# Side-chain swaps in a minibinder against a thioesterase family protein

The starting design is a 63-residue minibinder with a helix and four strands, modelled against a thioesterase family protein from Propionibacteriaceae.

Starting binder: IPNEKIYAGTEKEVEDFVAKLKAEGAEIVKQSTFKYDEKTIVVSVFARLDFVGTLYVFFIFLN

Target: MAPFRAHNDMVWDGEVVRCATMAHHANLGGGIHGGVLAAMLDAVMGGNVILGLPADKMAVTSSMTVNYLRAGRIGDTLVASAVVRKLGRSLAYADGTVTVEGSDDPVATATGVFAIIRRPTPDPLVRF

Structure prediction before any mutation:
């Protein structure tokens, strides 16, 4: 099985994450690898959380529970969307859903908990 | 986060960078500024170009 490289095939527009699936996204059964779905859900939930934070804060995934509801097919464009349920002081909670573009039926869903931390400063010598 | 880039620089360098993004056709969807401490400002800029969003985070170290 070829290595899976889901992160390089994902496009986030600030609301949703899209993935145009190809052969390297396949699992052994020929469907879309669960790791692709999980990566999309993590990215869309984390991205939506981070956009709601002040400039000095970032978020890291603390936990994520994924439900795999049906197989996707190679050639489908997958769309992940998120709802931030709570943006607290130290934790954020989000729900995520993956569908096939043009369909409302979920392929996978997730809940995620994100730790909110203060961004570390970069090395002062790292410039533009 | 899918596309996040973190930089240090001056206020002018940030202004020039944002102007360059706009000149290249990017939409500045959100920009915010936060006083990190007495000598540091953080600016975040979320820009979208050709449906690809990028979060830029700039640290500006004051005197």
């Amino acid at each position: 099985m070829a290595p899976f490289r889901a992160h390089n095939d994902m496009v986030w527009d600030g609301e949703v994450v899209r993935c145009a699936t190809m052969a390297h996204h396949a699992n052994l059964g020929g469907g879309i690898h669960g790791g692709v779905l999980a990566a999309m859900l993590d990215a869309v939930m984390g991205g939506n959380v981070i956009l709601g934070l002040p400039a000095d804060k970032m978020a890291v995934t603390s936990s994520m529970t994924v439900n795999y509801l049906r197989a996707g097919r190679i050639g489908d464009t997958l769309v992940a969307s998120a709802v931030v349920r709570k943006l607290g002081r130290s934790l954020a909670y989000a729900d995520g859903t993956v569908t096939v573009e043009g369909s409302d039926d979920p392929v996978a869903t997730a809940t995620g908990v994100f730790a909110i931390i203060r961004r570390p400063t970069p090395d002062p010598l790292v410039r533009f | 986060i899918p596309n996040e880039k973190i930089y240090a620089g001056t206020e002018k360098e940030v202004e020039d960078f944002v102007a360059k993004l706009k000149a290249e056709g990017a939409e500045i969807v959100k920009q915010s500024t936060f006083k990190y401490d007495e000598k540091t400002i953080v600016v975040s800029v979320f820009a979208r170009l050709d449906f690809v969003g990028t979060l830029y985070v700039f640290f500006i170290f004051l005197n």

The binder's N-terminus and F46 sit around a hydrophobic patch formed by target W12, I50 and L51. Its second and third strands cover the target loop carrying A55 and D56. The target's C-terminal stretch, R118 to F128, runs past binder Y36 and F59 to reach the first strand and helix.

All structures and binding effects here are inferred by computation, not observed in experiments. Each trial makes swaps in the running best binder, initially the starting design.

## Trial 1: A8S + Y36Q

What verdict would you give A8S + Y36Q?

Result: Unfavourable; predicted binding falls sharply.

Binder Y36 lies against target D56, R118 and T121 and hydrogen-bonds to the R119 backbone, while A8 only grazes the target's tail. The variant cannot be placed reliably, so its contacts are unknown. Losing the aromatic ring may be costly, but the swaps are not tested separately. Neither is kept.

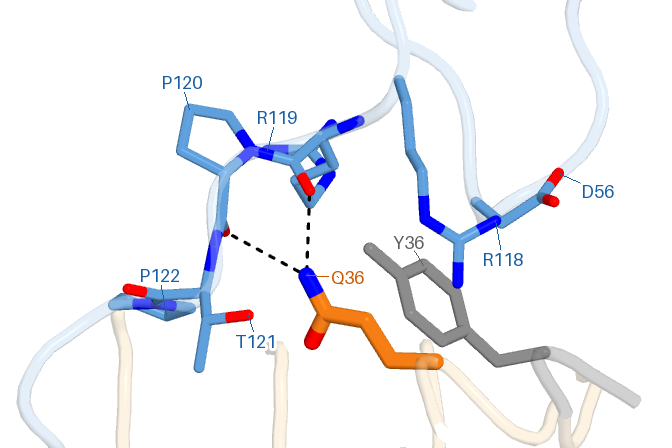
Y36Q near target D56, R118 and T121, with the old side chain grey, the new one orange and target residues blue. Each close-up shows one of several predicted models, with close polar atoms joined by dashes; a bond that most other predictions lack is treated as absent in the text.

## Trial 2: P2I + F51G

Does P2I + F51G make the binder bind better?

Result: Yes, predicted binding goes up.

In the binder's N-terminal loop, isoleucine keeps proline's contacts with target W12 and A43 and also reaches V17, plausibly filling the hydrophobic patch more fully. Loop position 51 only skims the target with either residue, and binder R48 stops packing against target D13. The credit cannot be divided, and both swaps carry forward.

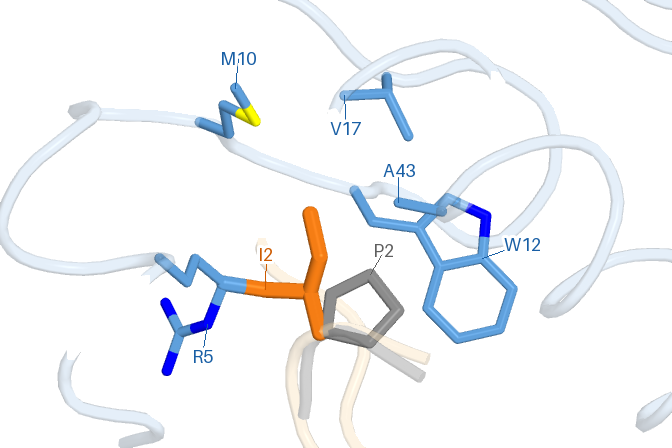
P2I beside target W12, V17 and A43.

## Trial 3: F46Y + R48K

How would you rate F46Y + R48K?

Result: Very harmful, the prediction says.

On the binder's third strand, tyrosine adds hydrogen bonds to target W12 and the G14 backbone but loses phenylalanine's contact with D13. Lysine preserves arginine's bond to the target D13 backbone. These contacts do not readily explain the drop, though burying a hydroxyl can cost more than its new bonds repay. The running best stands.

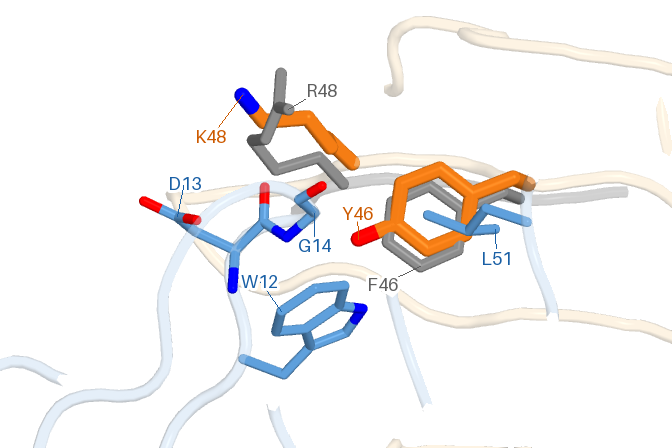
F46Y + R48K near target W12, D13, G14 and L51.

## Trial 4: G53V

If you tried G53V, what would you anticipate?

Result: An improvement in predicted binding.

This fourth-strand position keeps its backbone hydrogen bond to target W12, and valine adds packing against W12, D13 and G14. Binder F46 trades target D13 and G14 for I50, while binder K30 gains contacts with target L51 and L53. Valine probably helps by covering surface that glycine leaves bare, and its branched shape suits a strand. G53V is kept.

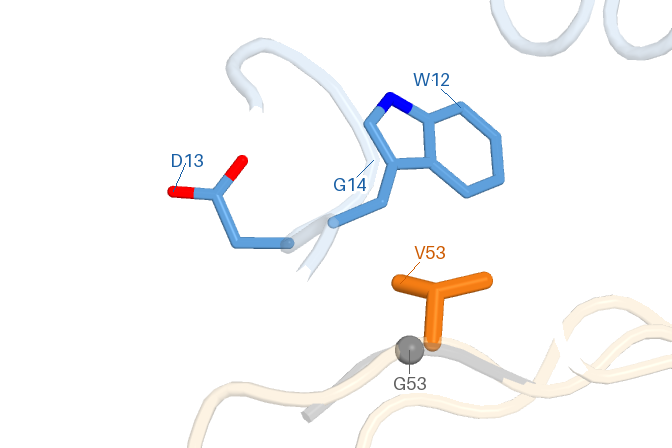
G53V beside target W12, D13 and G14.

## Trial 5: F59S

What is your verdict on F59S?

Result: Unfavourable; computed binding goes down.

From the fourth strand, binder F59 rests on target T121 and P122. Serine reaches only P122, although binder F61 picks up target P124. Aromatic rings pack well against proline, and a small polar group probably leaves this stretch poorly supported. F59 stays.

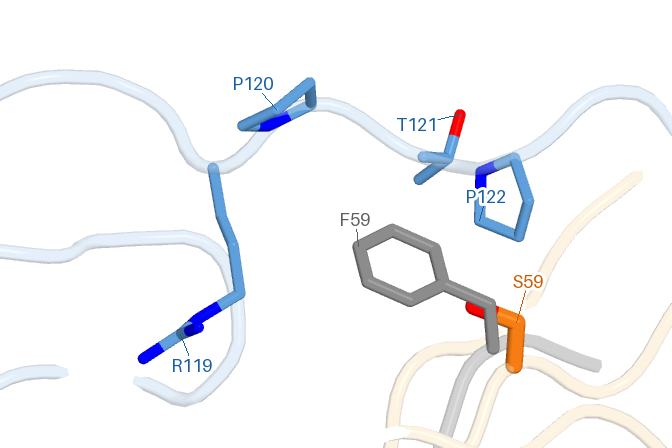
F59S near target R119 through P122.

## Trial 6: F17N + F59L

Does F17N + F59L strengthen binding?

Result: No, it is predicted to bind far worse.

F17, on the binder's helix, touches target F128, while binder F59 supports target T121 and P122. No dependable pose emerges after the swaps. Removing both rings may loosen the hold on the tail, and asparagine may also unsettle the helix. The pair is dropped.

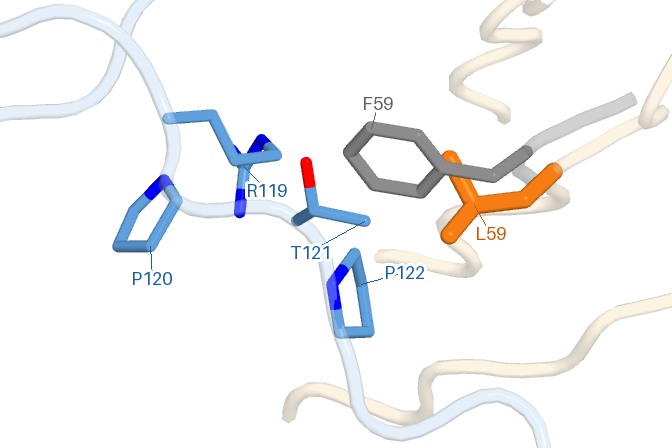
F59L near target T121 and P122.

## Trial 7: Y7W + K30W

How do you rate Y7W + K30W for binding?

Result: Harmful, going by the model.

The binder adopts a different pose. Its residue 7 leaves target F128 and merely brushes target F4. Its residue 30 gives up hydrogen bonds to the target L51 and L53 backbone, instead lying against D42, A43, G46 and I50 and bonding to the A59 backbone. The bulkier rings may not fit the earlier arrangement. Neither is kept.

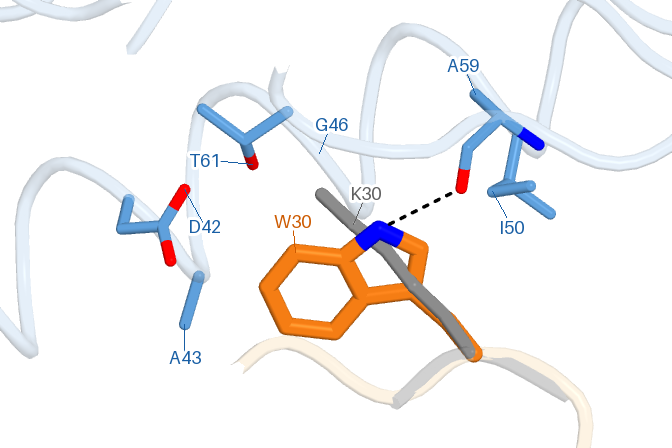
K30W near target D42, A43, G46 and I50, with the old binder laid onto the new pose.

## Trial 8: Y36E

What outcome would you expect from Y36E?

Result: A decline in modelled binding.

Glutamate on the second strand forms a salt bridge with target R118, but gives up tyrosine's hydrogen bonds and its packing against target D56, R118 and T121. Binder I6 also loses target P122. An exposed charge pair seems a poor substitute for a ring that spans neighbouring target segments. Y36 stays.

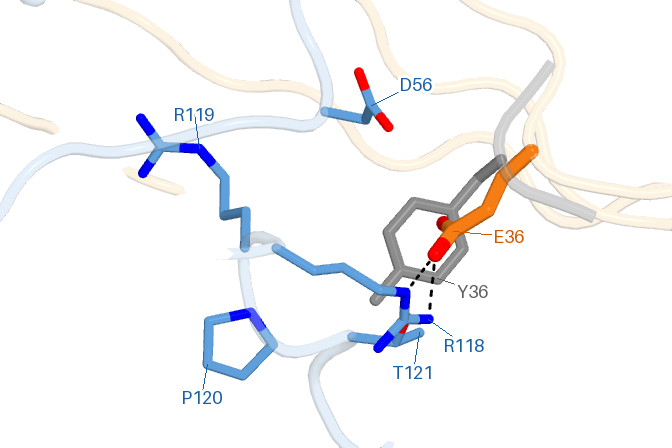
Y36E among target D56, R118, R119 and T121.

## Trial 9: F34S

What verdict does F34S deserve?

Result: Favourable; predicted binding rises.

Also on the second strand, binder F34 simply leans on target D56. Serine retains that contact and hydrogen-bonds to D56 and the target A55 backbone. A small hydroxyl probably suits this acidic loop better than a hydrophobic ring does. F34S joins the running best.

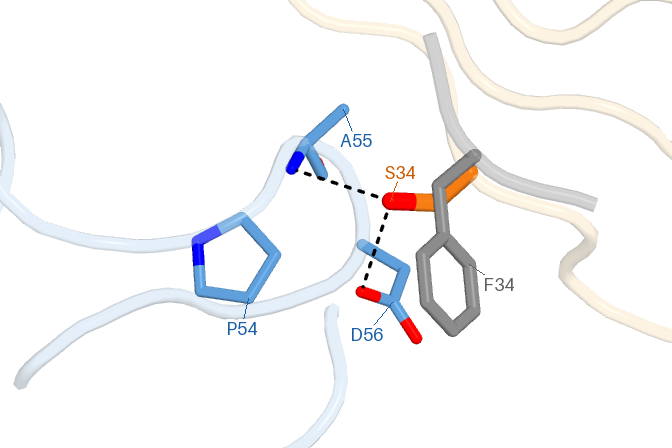
F34S beside target P54, A55 and D56.

## Trial 10: S44L

Does S44L improve the hold on the target?

Result: No, computed binding is much weaker.

Serine and leucine both meet target A55 from the third strand. Binder S34 gains packing on A55, while binder V42 loses target D56. Such modest changes hardly explain the large loss, but leucine may crowd a spot where the target loop lies close. S44 stays.

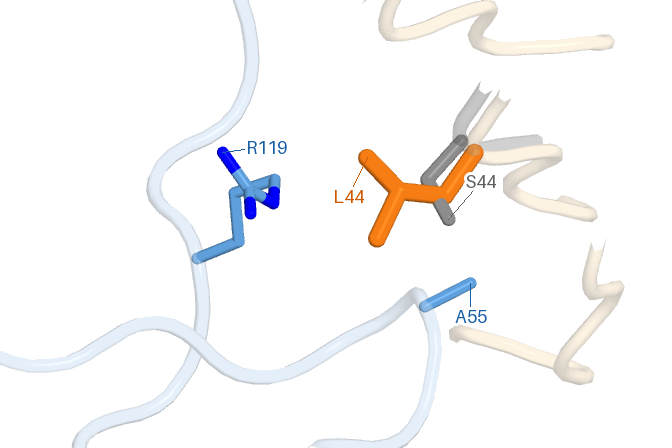
S44L near target A55 and R119.

## Trial 11: G51K

How would you rate G51K?

Result: Most likely neutral for predicted binding.

With either glycine or lysine, this binder loop position only grazes target V11, W12 and D13. Lysine forms no salt bridge with D13, so its charge probably stays in solvent. The running best keeps G51.

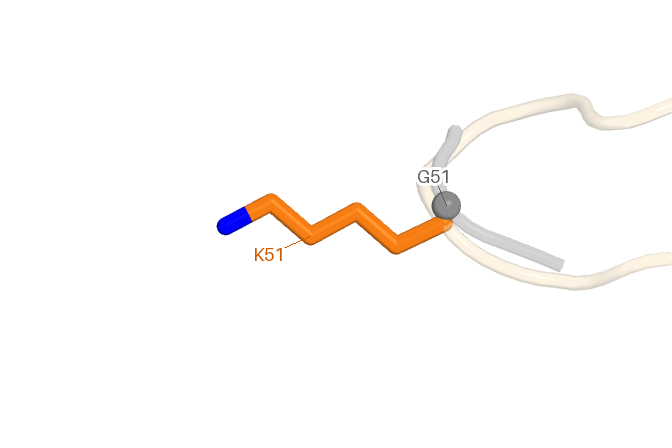
G51K, with no target residue close enough to be drawn.

## Trial 12: S44R + F59R

What would you anticipate from S44R + F59R?

Result: A steep decline in predicted binding.

Binder R44 hydrogen-bonds to the backbone of target I50, L53 and P54, but brings positive charge close to target R119. Binder R59 bonds to the target P120 backbone and keeps P122 while losing T121. Binder K30 also loses its bond to target L53. Repulsion, crowding and lost aromatic packing may together outweigh the new bonds. Both swaps are dropped.

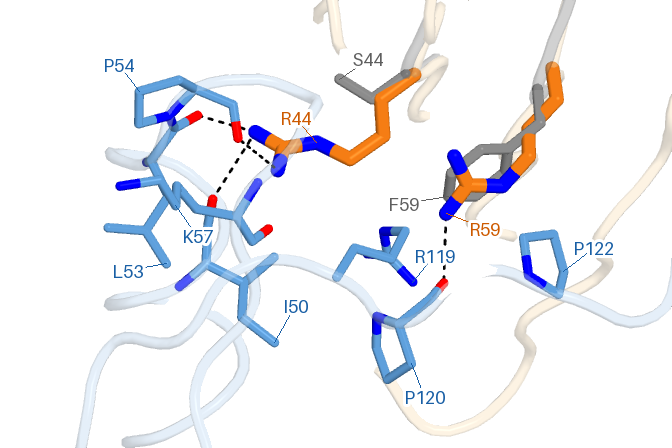
S44R + F59R near target I50, L53, P54, R119 and P120.

## Trial 13: I1R + F46L

What is your verdict on I1R + F46L?

Result: Unfavourable; modelled binding drops a long way.

At the binder's N-terminus, arginine turns a glancing contact into a salt bridge with target D42, packing on A43 and a backbone bond to H7. Leucine at binder 46, however, keeps only target L51, losing W12 and I50. Binder K30 and V52 shed contacts too. Uncovering the hydrophobic patch is a plausible cause, though neither swap is isolated. The running best stands.

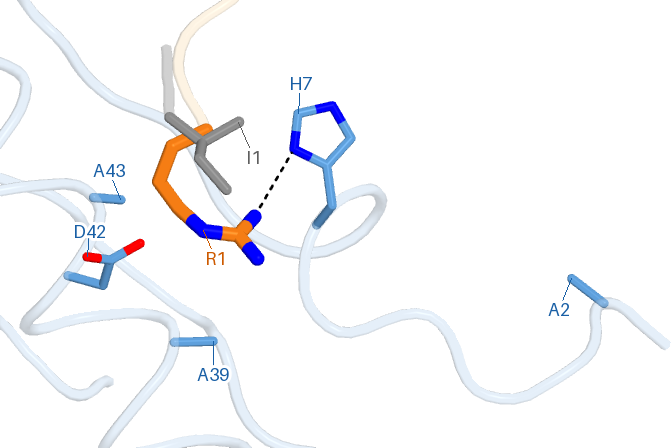
I1R near target H7, D42 and A43.

## Trial 14: R48T + F59V

Does R48T + F59V give better binding?

Result: No, it is expected to bind far worse.

Threonine loses binder R48's hydrogen bond to the target D13 backbone and finds no lasting partner. Valine still touches target T121 and P122, but the pose shifts and binder V52 leaves target V11. The shorter side chains may weaken separate anchors at once. Neither carries forward.

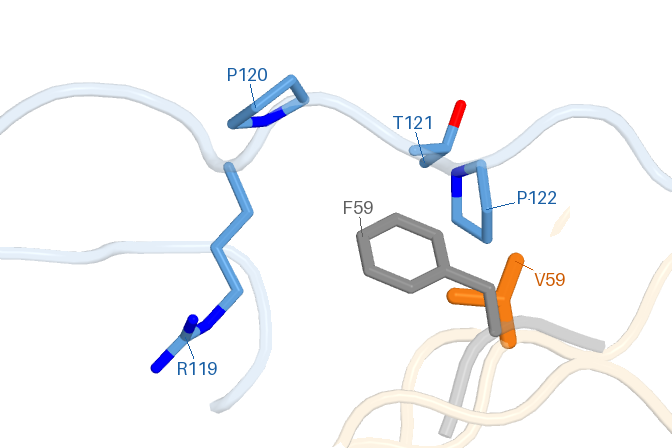
F59V near target T121 and P122.

## Trial 15: G9A + F59W

How do you rate G9A + F59W?

Result: Beneficial, according to the prediction.

Tryptophan extends phenylalanine's footprint to the whole target stretch from R119 to P122. In the binder loop after the first strand, alanine packs against target F128, which glycine hardly reaches. Binder Y7, A8 and S32 gain target V126, L125 and A55 respectively, while binder V42 loses D56. Fuller coverage of the tail probably helps, and either swap could contribute. Both are kept.

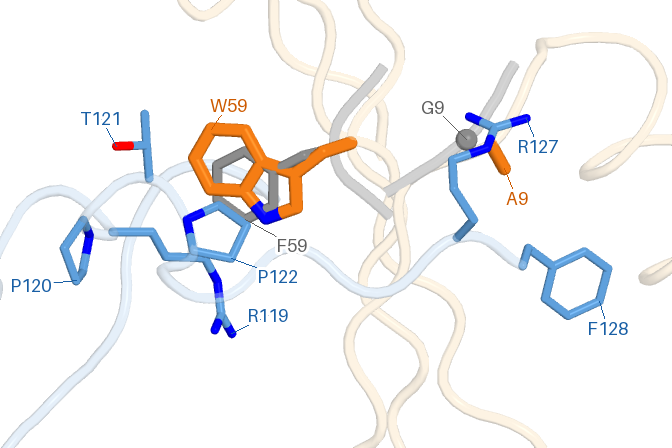
G9A + F59W with target R119 through P122, R127 and F128.

## Trial 16: I2V + A8V

If you tried I2V + A8V, what would you expect?

Result: Essentially no change in computed binding.

The shorter binder V2 lets go of target W12 and A43. Binder V8 preserves the backbone pairing with target V126 and F128, while its packing moves from L125 and R127 to V126. Backbone bonds can tolerate a side-chain change, but the swaps might also offset each other. I2 and A8 stay.

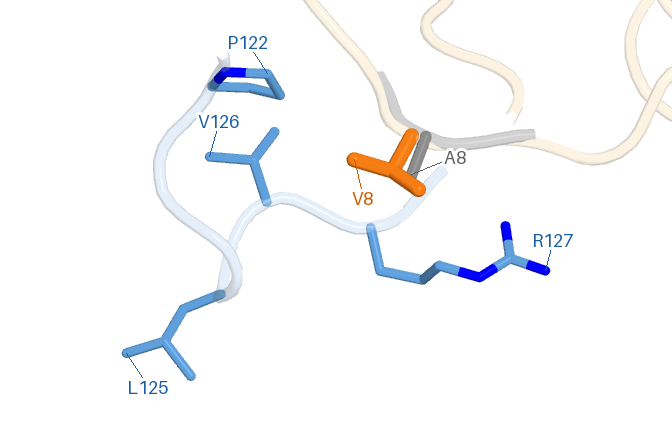
A8V beside target L125, V126 and R127.

## Trial 17: I6V + V57K

What verdict would you give I6V + V57K?

Result: Unfavourable; predicted binding weakens.

Binder V6 still meets target P122. Lysine on the fourth strand keeps valine's contact with target R119 and bonds to the A55 backbone. However, binder S32 loses target A55, and binder Y36 loses target T121 and a hydrogen bond to R118. A long, positive side chain beside R119 may disturb its neighbours, though I6V could share the blame. Neither is kept.

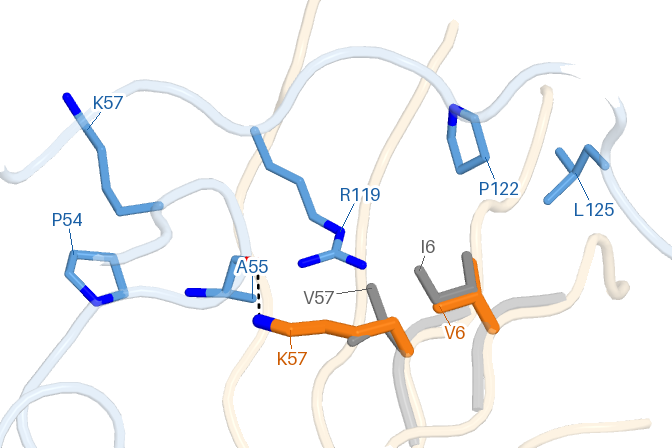
I6V + V57K near target A55, R119 and P122.

## Trial 18: I2Q + W59E

Does I2Q + W59E tighten binding?

Result: No, modelled binding is worse.

Glutamine at binder 2 loses target W12 and A43. Glutamate at binder 59 bonds to the target D123 backbone, but retains only P122 from tryptophan's packing. Binder I6, A8 and S32 also lose contacts. Polar side chains seem to cover these surfaces poorly, although their separate costs are unknown. The running best stands.

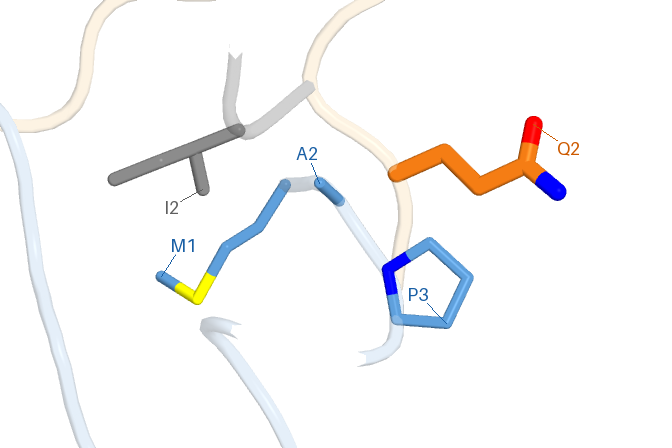
I2Q near target M1, A2 and P3, with the old binder laid onto the new pose.

## Trial 19: I1Y

How would you rate I1Y?

Result: Neutral, as far as the prediction goes.

Binder I1 rests on target I50, whereas tyrosine only brushes target A43. Binder I2 takes over the I50 contact, which may explain why so little changes. I1 stays.

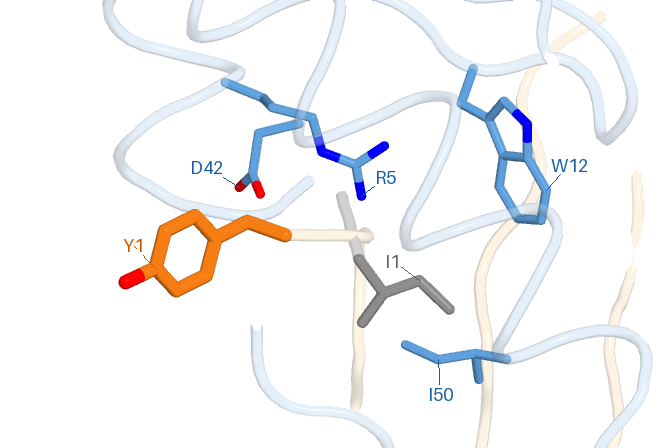
I1Y near target R5, W12, D42 and I50.

## The overall best design

The best design comes from trial 15 and carries P2I + G9A + F34S + F51G + G53V + F59W. It is predicted to bind far better than the start, and its interface is modelled with confidence.

Final binder: IINEKIYAATEKEVEDFVAKLKAEGAEIVKQSTSKYDEKTIVVSVFARLDGVVTLYVFWIFLN

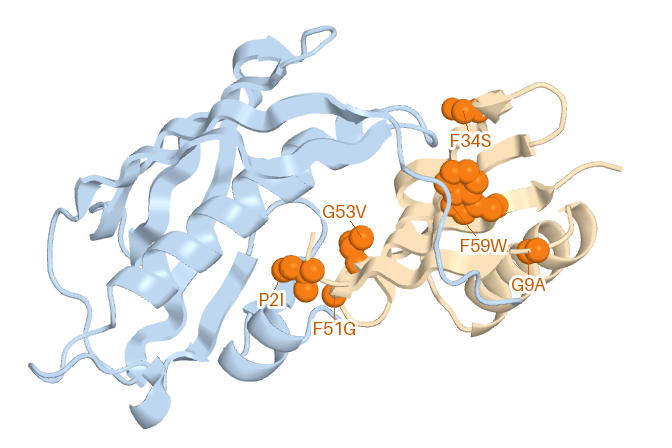
The final complex, with the target pale blue, the binder pale orange and side chains that differ from the start as orange spheres.

## What this target wants from a binder

Around target W12, I50 and L51, the predictions favour hydrophobic cover from binder I2, F46 and V53, with R48 bonding to the target D13 backbone alongside. Of these, only V53 is supported by a swap made alone.

Along the target's tail, they favour broad aromatic side chains: tyrosine at binder 36 and a large ring at 59, tryptophan in the best design. Binder A8 pairs with the tail's backbone, while Y7, A9, F17 and F58 surround target F128. Binder E4 and E13 supply salt bridges to target R119 and R127, though no trial tests them.

At target A55 and D56, they favour small polar residues, with serine at binder 34 and 44. Binder positions 1 and 51 appear more tolerant.

The predictions argue against bulk at binder 44, small or charged replacements for the rings at 36 and 59 and, more tentatively, extra positive charge near target R119. Above all, they favour preserving close packing over trading it for a new hydrogen bond or salt bridge.